The target was a ribbon-helix-helix domain-containing protein from Azospirillum. The site was a largely helical surface, with a hydrophobic centre, charged edges and a tryptophan-bearing loop to one side.

Target sequence: MQTLEKATAESTKGANIAMLMSWPMMTARTLPLPDRRARIRLETAVWDGLDAISAIEGRSIRELCGDLDASRSTGASLPSAIRNYVLDYFRKAERMQGL

Starting 65-residue minibinder: MSEESKKIKRKFFRKALAFFELAQRIRAQGEGEASEEEKKEYIKLAKEFKEAHKEFIEALKKEKN

The predicted pose of the binder on its target:
Amino acid sequence: MQTLEKATAESTKGANIAMLMSWPMMTARTLPLPDRRARIRLETAVWDGLDAISAIEGRSIRELCGDLDASRSTGASLPSAIRNYVLDYFRKAERMQGL
Amino acid sequence: MSEESKKIKRKFFRKALAFFELAQRIRAQGEGEASEEEKKEYIKLAKEFKEAHKEFIEALKKEKN
């Protein structure tokens, strides 16, 4: 069987399906940070994670992102800092639950 | 918080962690390197996380009312 021909056709169809599903789905929010208006593009699920943390902690998204922007390492982007914060938040919560 | 709301919160945290662990793994290897199977798992876990998030937010609203 000529796997190359089938793989090529399947790869083309796979690429079209992935584009239709918007992988990964991204959205942008513009936040007024203390020193600038930041347009931040993140996966929709990351924004959902931030929204949940905001509700749990009683801190606005603006406040959370502003603190992350001020504290991020040199060379680390704000989107990367946000993604790391969200993951670390839920990792810490699991450890405290004793799972 | 009620016992039901605590269960919804626990489910949300578990779904969130599962999703964000997978997302980090895919980013570390390069998103263009994700297999079709990894993309399917990402989409599945993202849906489960979003559903659990919606339930959790609705539970929080009911507790405040």

The binder's first helix lay across target Leu87 and Phe90, and its second ran from target Trp23 to Ile56. Each variant was built on the template, the best design up to that point. All structures and binding effects here were computed and would need confirming by experiment.

## A16K

Predicted affinity for the target after A16K was greatly reduced. Binder Ala16, on the first helix, had sat against target Phe90, and the lysine variant could not be placed reliably on the target. A long, charged side chain probably could not fit that tight hydrophobic spot.

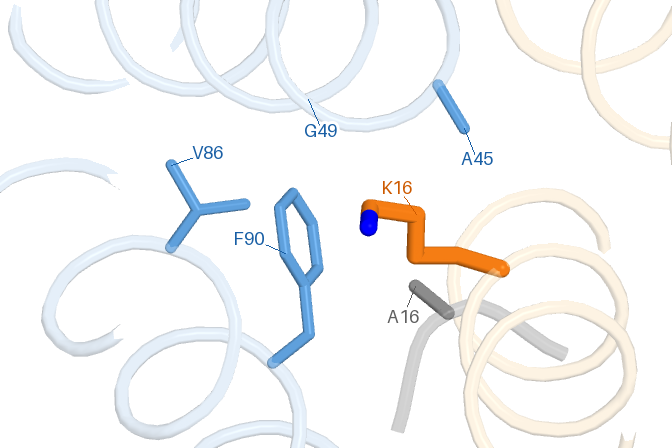
A16K, with the old side chain in gray, the new one in orange, and target Ala45, Gly49, Val86 and Phe90 in blue. In every panel, a dashed line is a polar contact in that particular model; the description keeps to bonds found in a majority of the models.

## K50V

K50V was predicted to be a setback. On the binder's second helix, lysine and valine alike only grazed target Asp48, while binder Ile43 gained a contact with target Leu20. These contacts did not explain the loss.

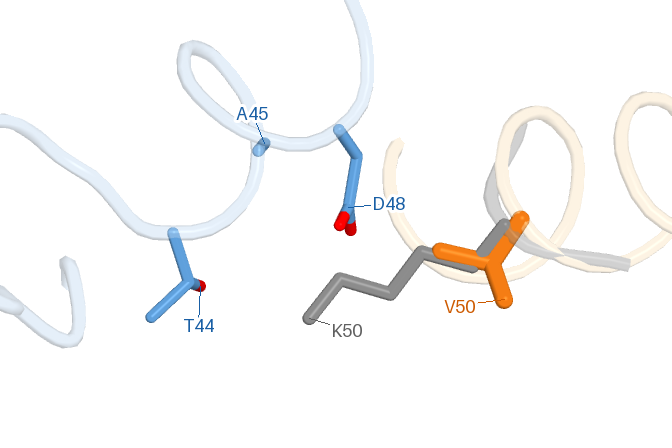
K50V beside target Thr44, Ala45 and Asp48.

## K50N

K50N left modelled affinity about as it was. Asparagine brushed target Asp48 just as lysine had, suggesting that the positive charge was dispensable. The template kept Lys50.

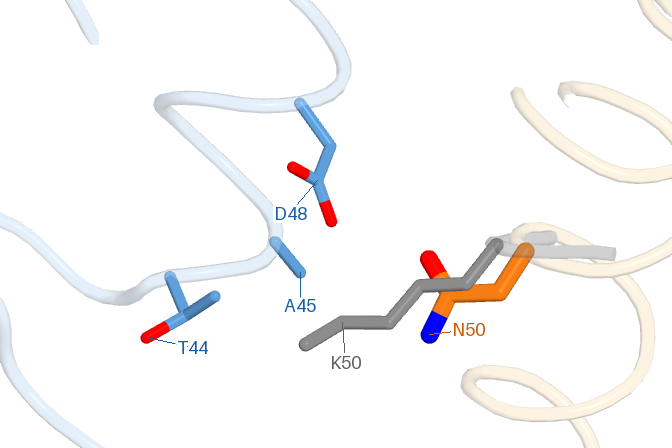
K50N beside target Thr44, Ala45 and Asp48.

## K39R

With K39R, the binder was expected to bind better. Its Lys39, on the second helix, had contacted target Trp23, and arginine also reached target Met19 and Leu20. The longer side chain and flat guanidinium group probably covered more of this nonpolar patch. This variant became the template.

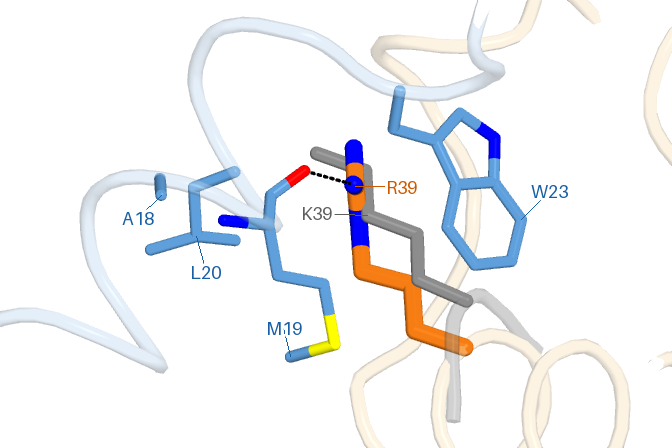
K39R with target Met19, Leu20 and Trp23.

## K9Q and Q24H

Computed affinity after K9Q and Q24H improved, and both were carried forward. Binder His24 kept glutamine's contact with target Leu87 but lost its hydrogen bond to target Arg91. Binder position 9 gave up a marginal contact with target Gln97, which binder Arg10 now engaged, and binder Phe13 left target Tyr89. Neither substitution could be credited alone.

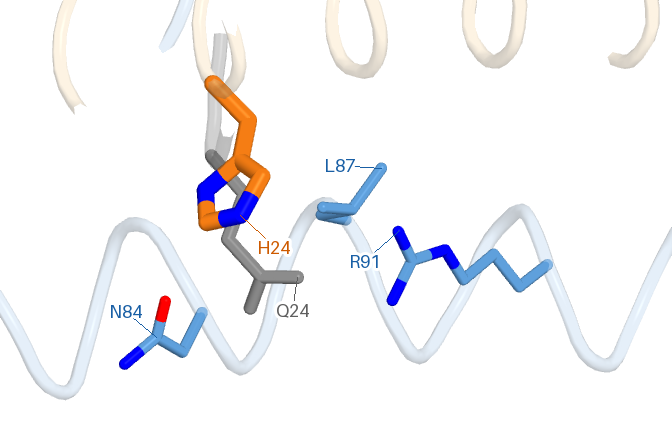
Q24H with target Asn84, Leu87 and Arg91.

## F12L and R27H

F12L with R27H was a wash in the predictions and was not kept. Binder Phe12 had rested on target Ala52 and Phe90, whereas leucine only skimmed target Ile56. Binder His27 lost arginine's salt bridge to target Glu43 and its contact with the like-charged target Arg83, so relief of repulsion may have offset lost attraction. Contacts along the binder's second helix also rearranged.

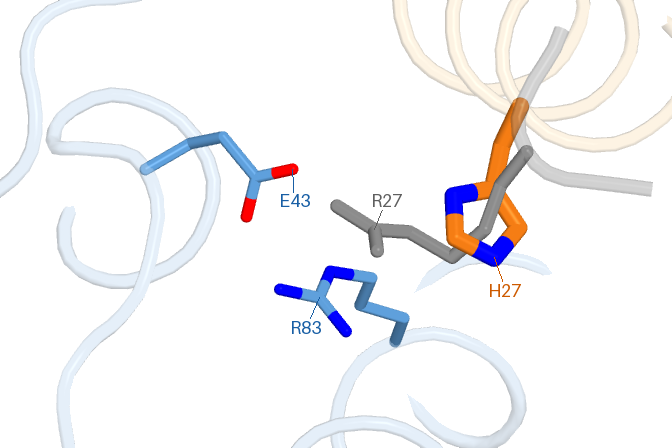
R27H with target Glu43 and Arg83.

## Y42I

Y42I weakened predicted affinity. Binder Tyr42 had lain against target Trp23 and Pro24. Isoleucine made no lasting contact, and binder Arg39 also lost target Met19 and Trp23. The shorter, branched side chain apparently could not replace an aromatic ring against this loop.

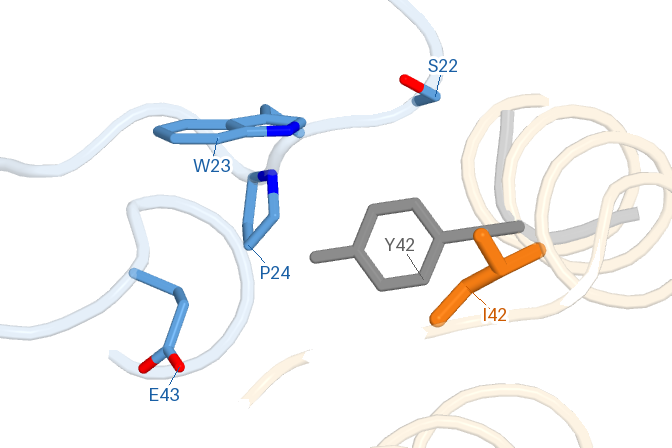
Y42I near target Trp23 and Pro24.

## F20M and E21H

With F20M and E21H, the binder was expected to bind far worse. At the centre of the site, methionine kept target Ala45, Val46 and Val86 but lost the ring's contacts with target Gly49, Leu87 and Phe90. Histidine gave up glutamate's salt bridge to target Arg91, and binder His53 came away from target Asp48. Poorer hydrophobic filling and lost charge pairing were both plausible causes, but could not be separated.

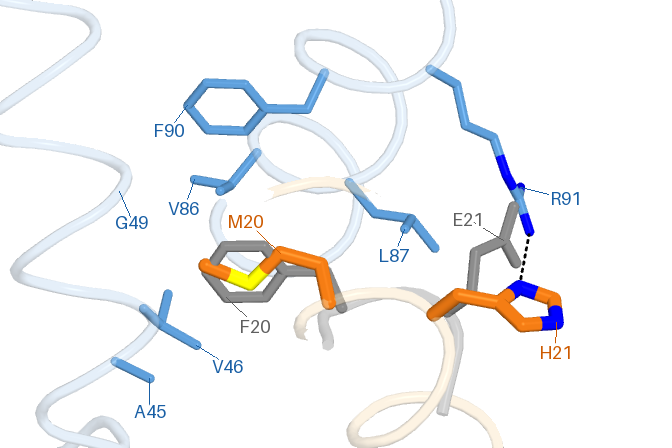
F20M and E21H with target Ala45, Val46, Val86, Leu87, Phe90 and Arg91.

## L17R

Modelled affinity after L17R was reduced. Arginine retained binder Leu17's contacts with target Phe90, Arg91 and Glu94, and even added a salt bridge to that glutamate. The cost of partly burying a charge beside target Phe90 and Arg91 may have outweighed the new pairing.

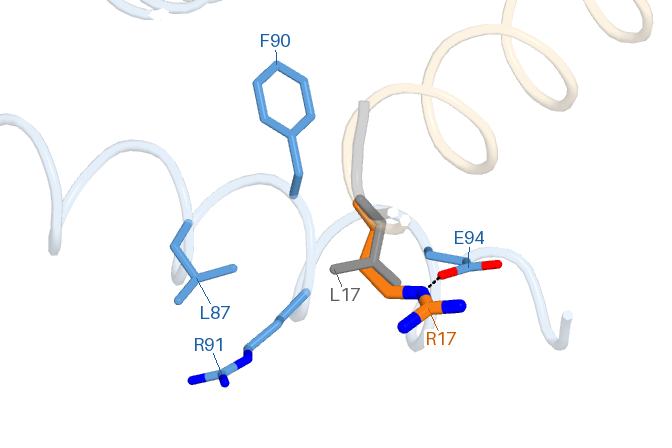
L17R with target Phe90, Arg91 and Glu94.

## Y42F and I43R

Y42F with I43R was predicted to make little difference, and the template stood. Binder Phe42 held target Trp23 but not Pro24, while binder position 43 traded a glancing contact with that tryptophan for others with target Leu20 and Met21. Binder Arg10 lost target Gln97, and binder Arg39 lost the same contacts as with Y42I. The comparison suggested that the ring at position 42 mattered more than its hydroxyl, although I43R could have compensated.

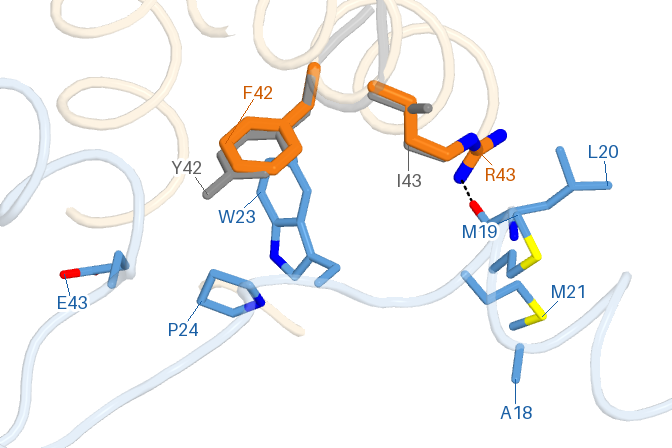
Y42F and I43R with target Leu20, Met21, Trp23 and Pro24.

## F12I and L60V

F12I with L60V lowered computed affinity. Binder Ile12 lost target Phe90 and scarcely reached target Ala52, and binder Val60 lost leucine's faint contact with target Ala55. New contacts from binder Phe49 and His53 did not make up the difference. Since leucine had been tolerated at position 12 in another pair, the poorer helix propensity of beta-branched residues, at either position, may have contributed.

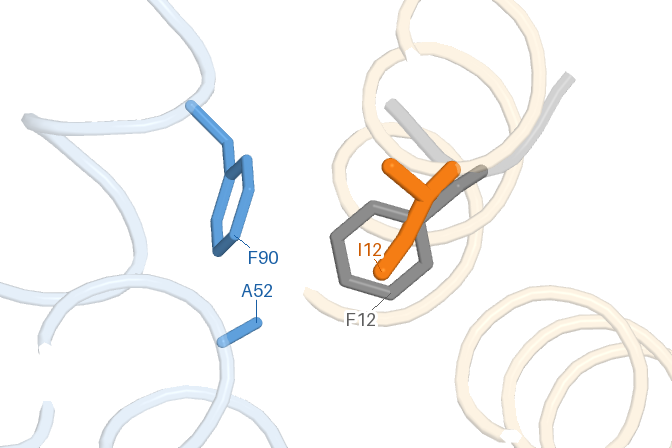
F12I with target Ala52 and Phe90.

## R10A and A16E

With R10A and A16E, the binder was expected to bind much worse. Its Arg10 had touched target Gln97 and its Ala16 target Phe90, but this variant yielded no trustworthy bound arrangement. The resemblance to A16K suggested that position 16 could not take a large side chain of either charge, though R10A may have shared the blame.

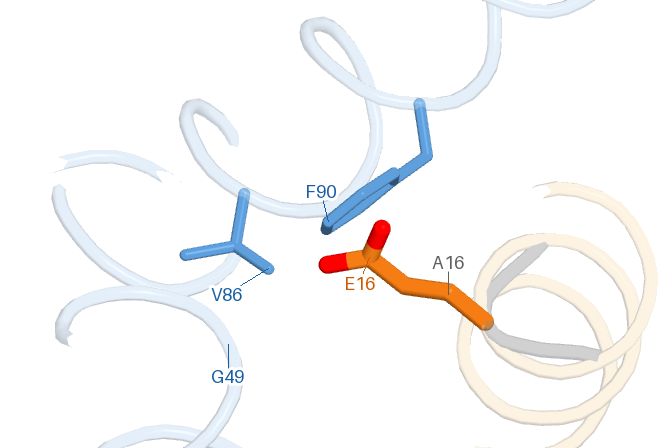
A16E, laid onto the template's pose, with target Gly49, Val86 and Phe90.

## I57M

Predicted affinity after I57M improved. Binder Ile57, on the second helix, had made no consistent contact, whereas methionine reached target Ala52 and Ala55. Its longer, flexible side chain probably suited the shallow hydrophobic surface of those alanines. The substitution joined the template.

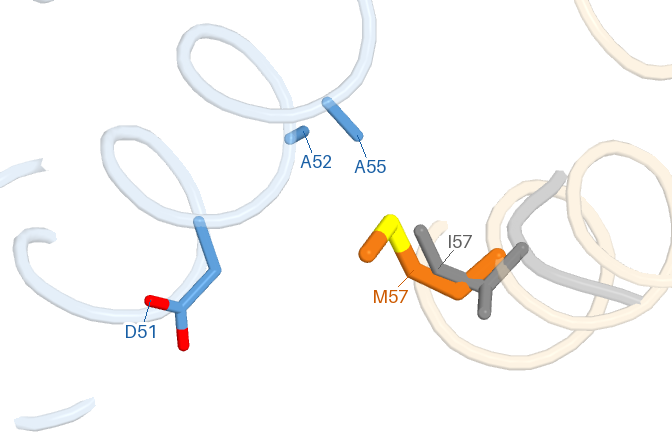
I57M with target Asp51, Ala52 and Ala55.

## H53F

H53F was modelled as a wash and was set aside. Binder His53 had leaned on target Asp48 and hydrogen-bonded to its backbone. Phenylalanine lost that bond but spread across target Asp48, Asp51 and Ala52, while binder Arg39 lost target Trp23. Broader packing seemingly balanced the losses.

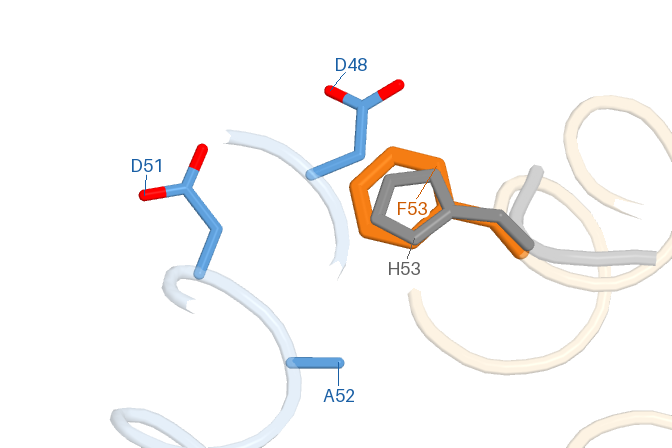
H53F with target Asp48, Asp51 and Ala52.

## I43A

I43A left computed affinity essentially unchanged. Neither side chain at binder position 43 engaged the target persistently, so trimming it presumably removed little of value. The template kept isoleucine.

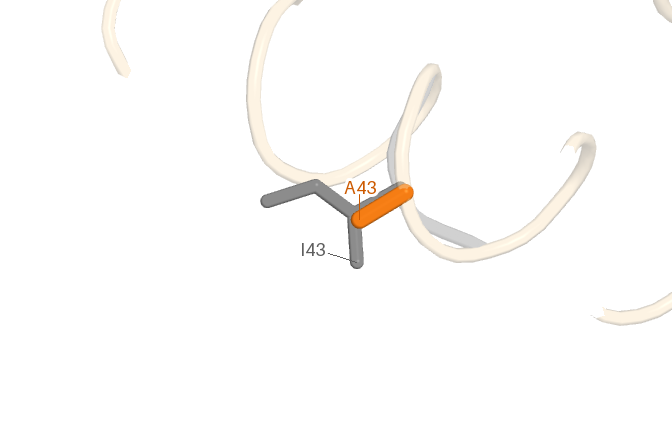
I43A, with no target residue near enough to draw.

## F13I

With F13I, the binder was expected to bind about equally well. Isoleucine kept target Phe90, Ala93 and Gln97 and exchanged target Ile56 for Glu94. The binder shifted, and its Ile26, Arg39 and Tyr42 all left target Trp23. New contacts, including hydrogen bonds to target Gln97 and the backbone of target Met21, may have compensated. The template retained Phe13.

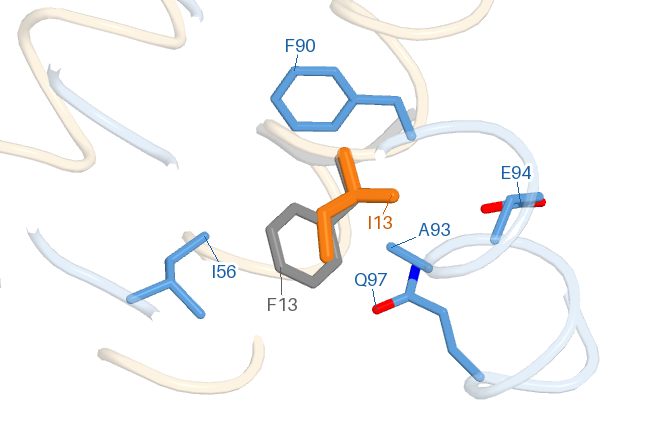
F13I with target Ile56, Phe90, Ala93, Glu94 and Gln97.

## H24F and F49I

Predicted affinity after H24F and F49I fell. Binder Phe24 lost histidine's contact with target Leu87 and only brushed target Asn84, while binder Ile49 kept target Ala45 but lost target Asp48. Binder Phe13 also left target Gln97. Lost packing at either substituted position could have outweighed the new contacts made by binder Phe19 and Ala46.

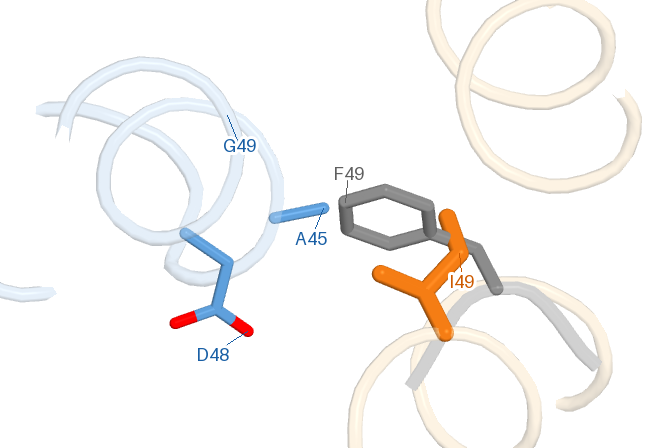
F49I with target Ala45, Asp48 and Gly49.

## The resulting design

The best design carried K9Q, Q24H, K39R and I57M. It was predicted to bind far better than the starting design, with a confidently modelled interface.

Final sequence: MSEESKKIQRKFFRKALAFFELAHRIRAQGEGEASEEERKEYIKLAKEFKEAHKEFMEALKKEKN

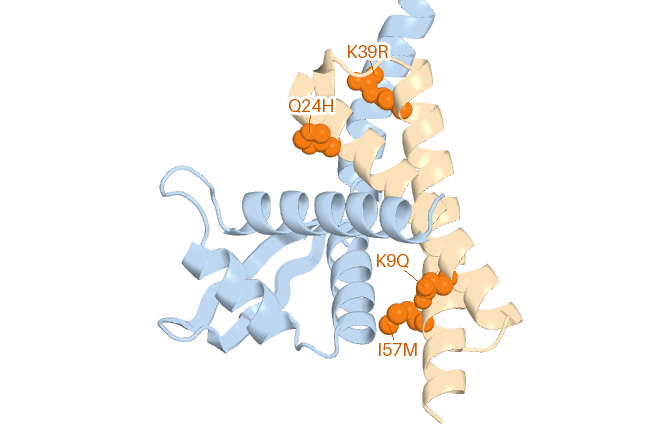
The final complex, with the target in pale blue, the binder in pale orange and the substituted side chains as orange spheres.

The predictions favored a hydrophobic face on the binder's first helix, with Phe12, Phe13, Ala16, Leu17 and Phe20 gathered around target Phe90. Position 16 appeared to need a small side chain, 17 a nonpolar one and 20 probably an aromatic ring, flanked by binder Glu21 paired with target Arg91. Binder positions 12 and 13 tolerated some aliphatic replacements.

On the binder's second helix, the predictions favored reach: arginine at 39 and an aromatic ring at 42 against the target's Trp23 loop, and methionine at 57 over target Ala52 and Ala55. Near target Asp48, binder position 53 accepted histidine or phenylalanine, and 49 was probably best left aromatic. The changes to avoid were large, charged side chains at binder positions 16 and 17, even where a salt bridge formed, and beta-branched replacements at 42 and 50, and possibly at 12, 49 and 60.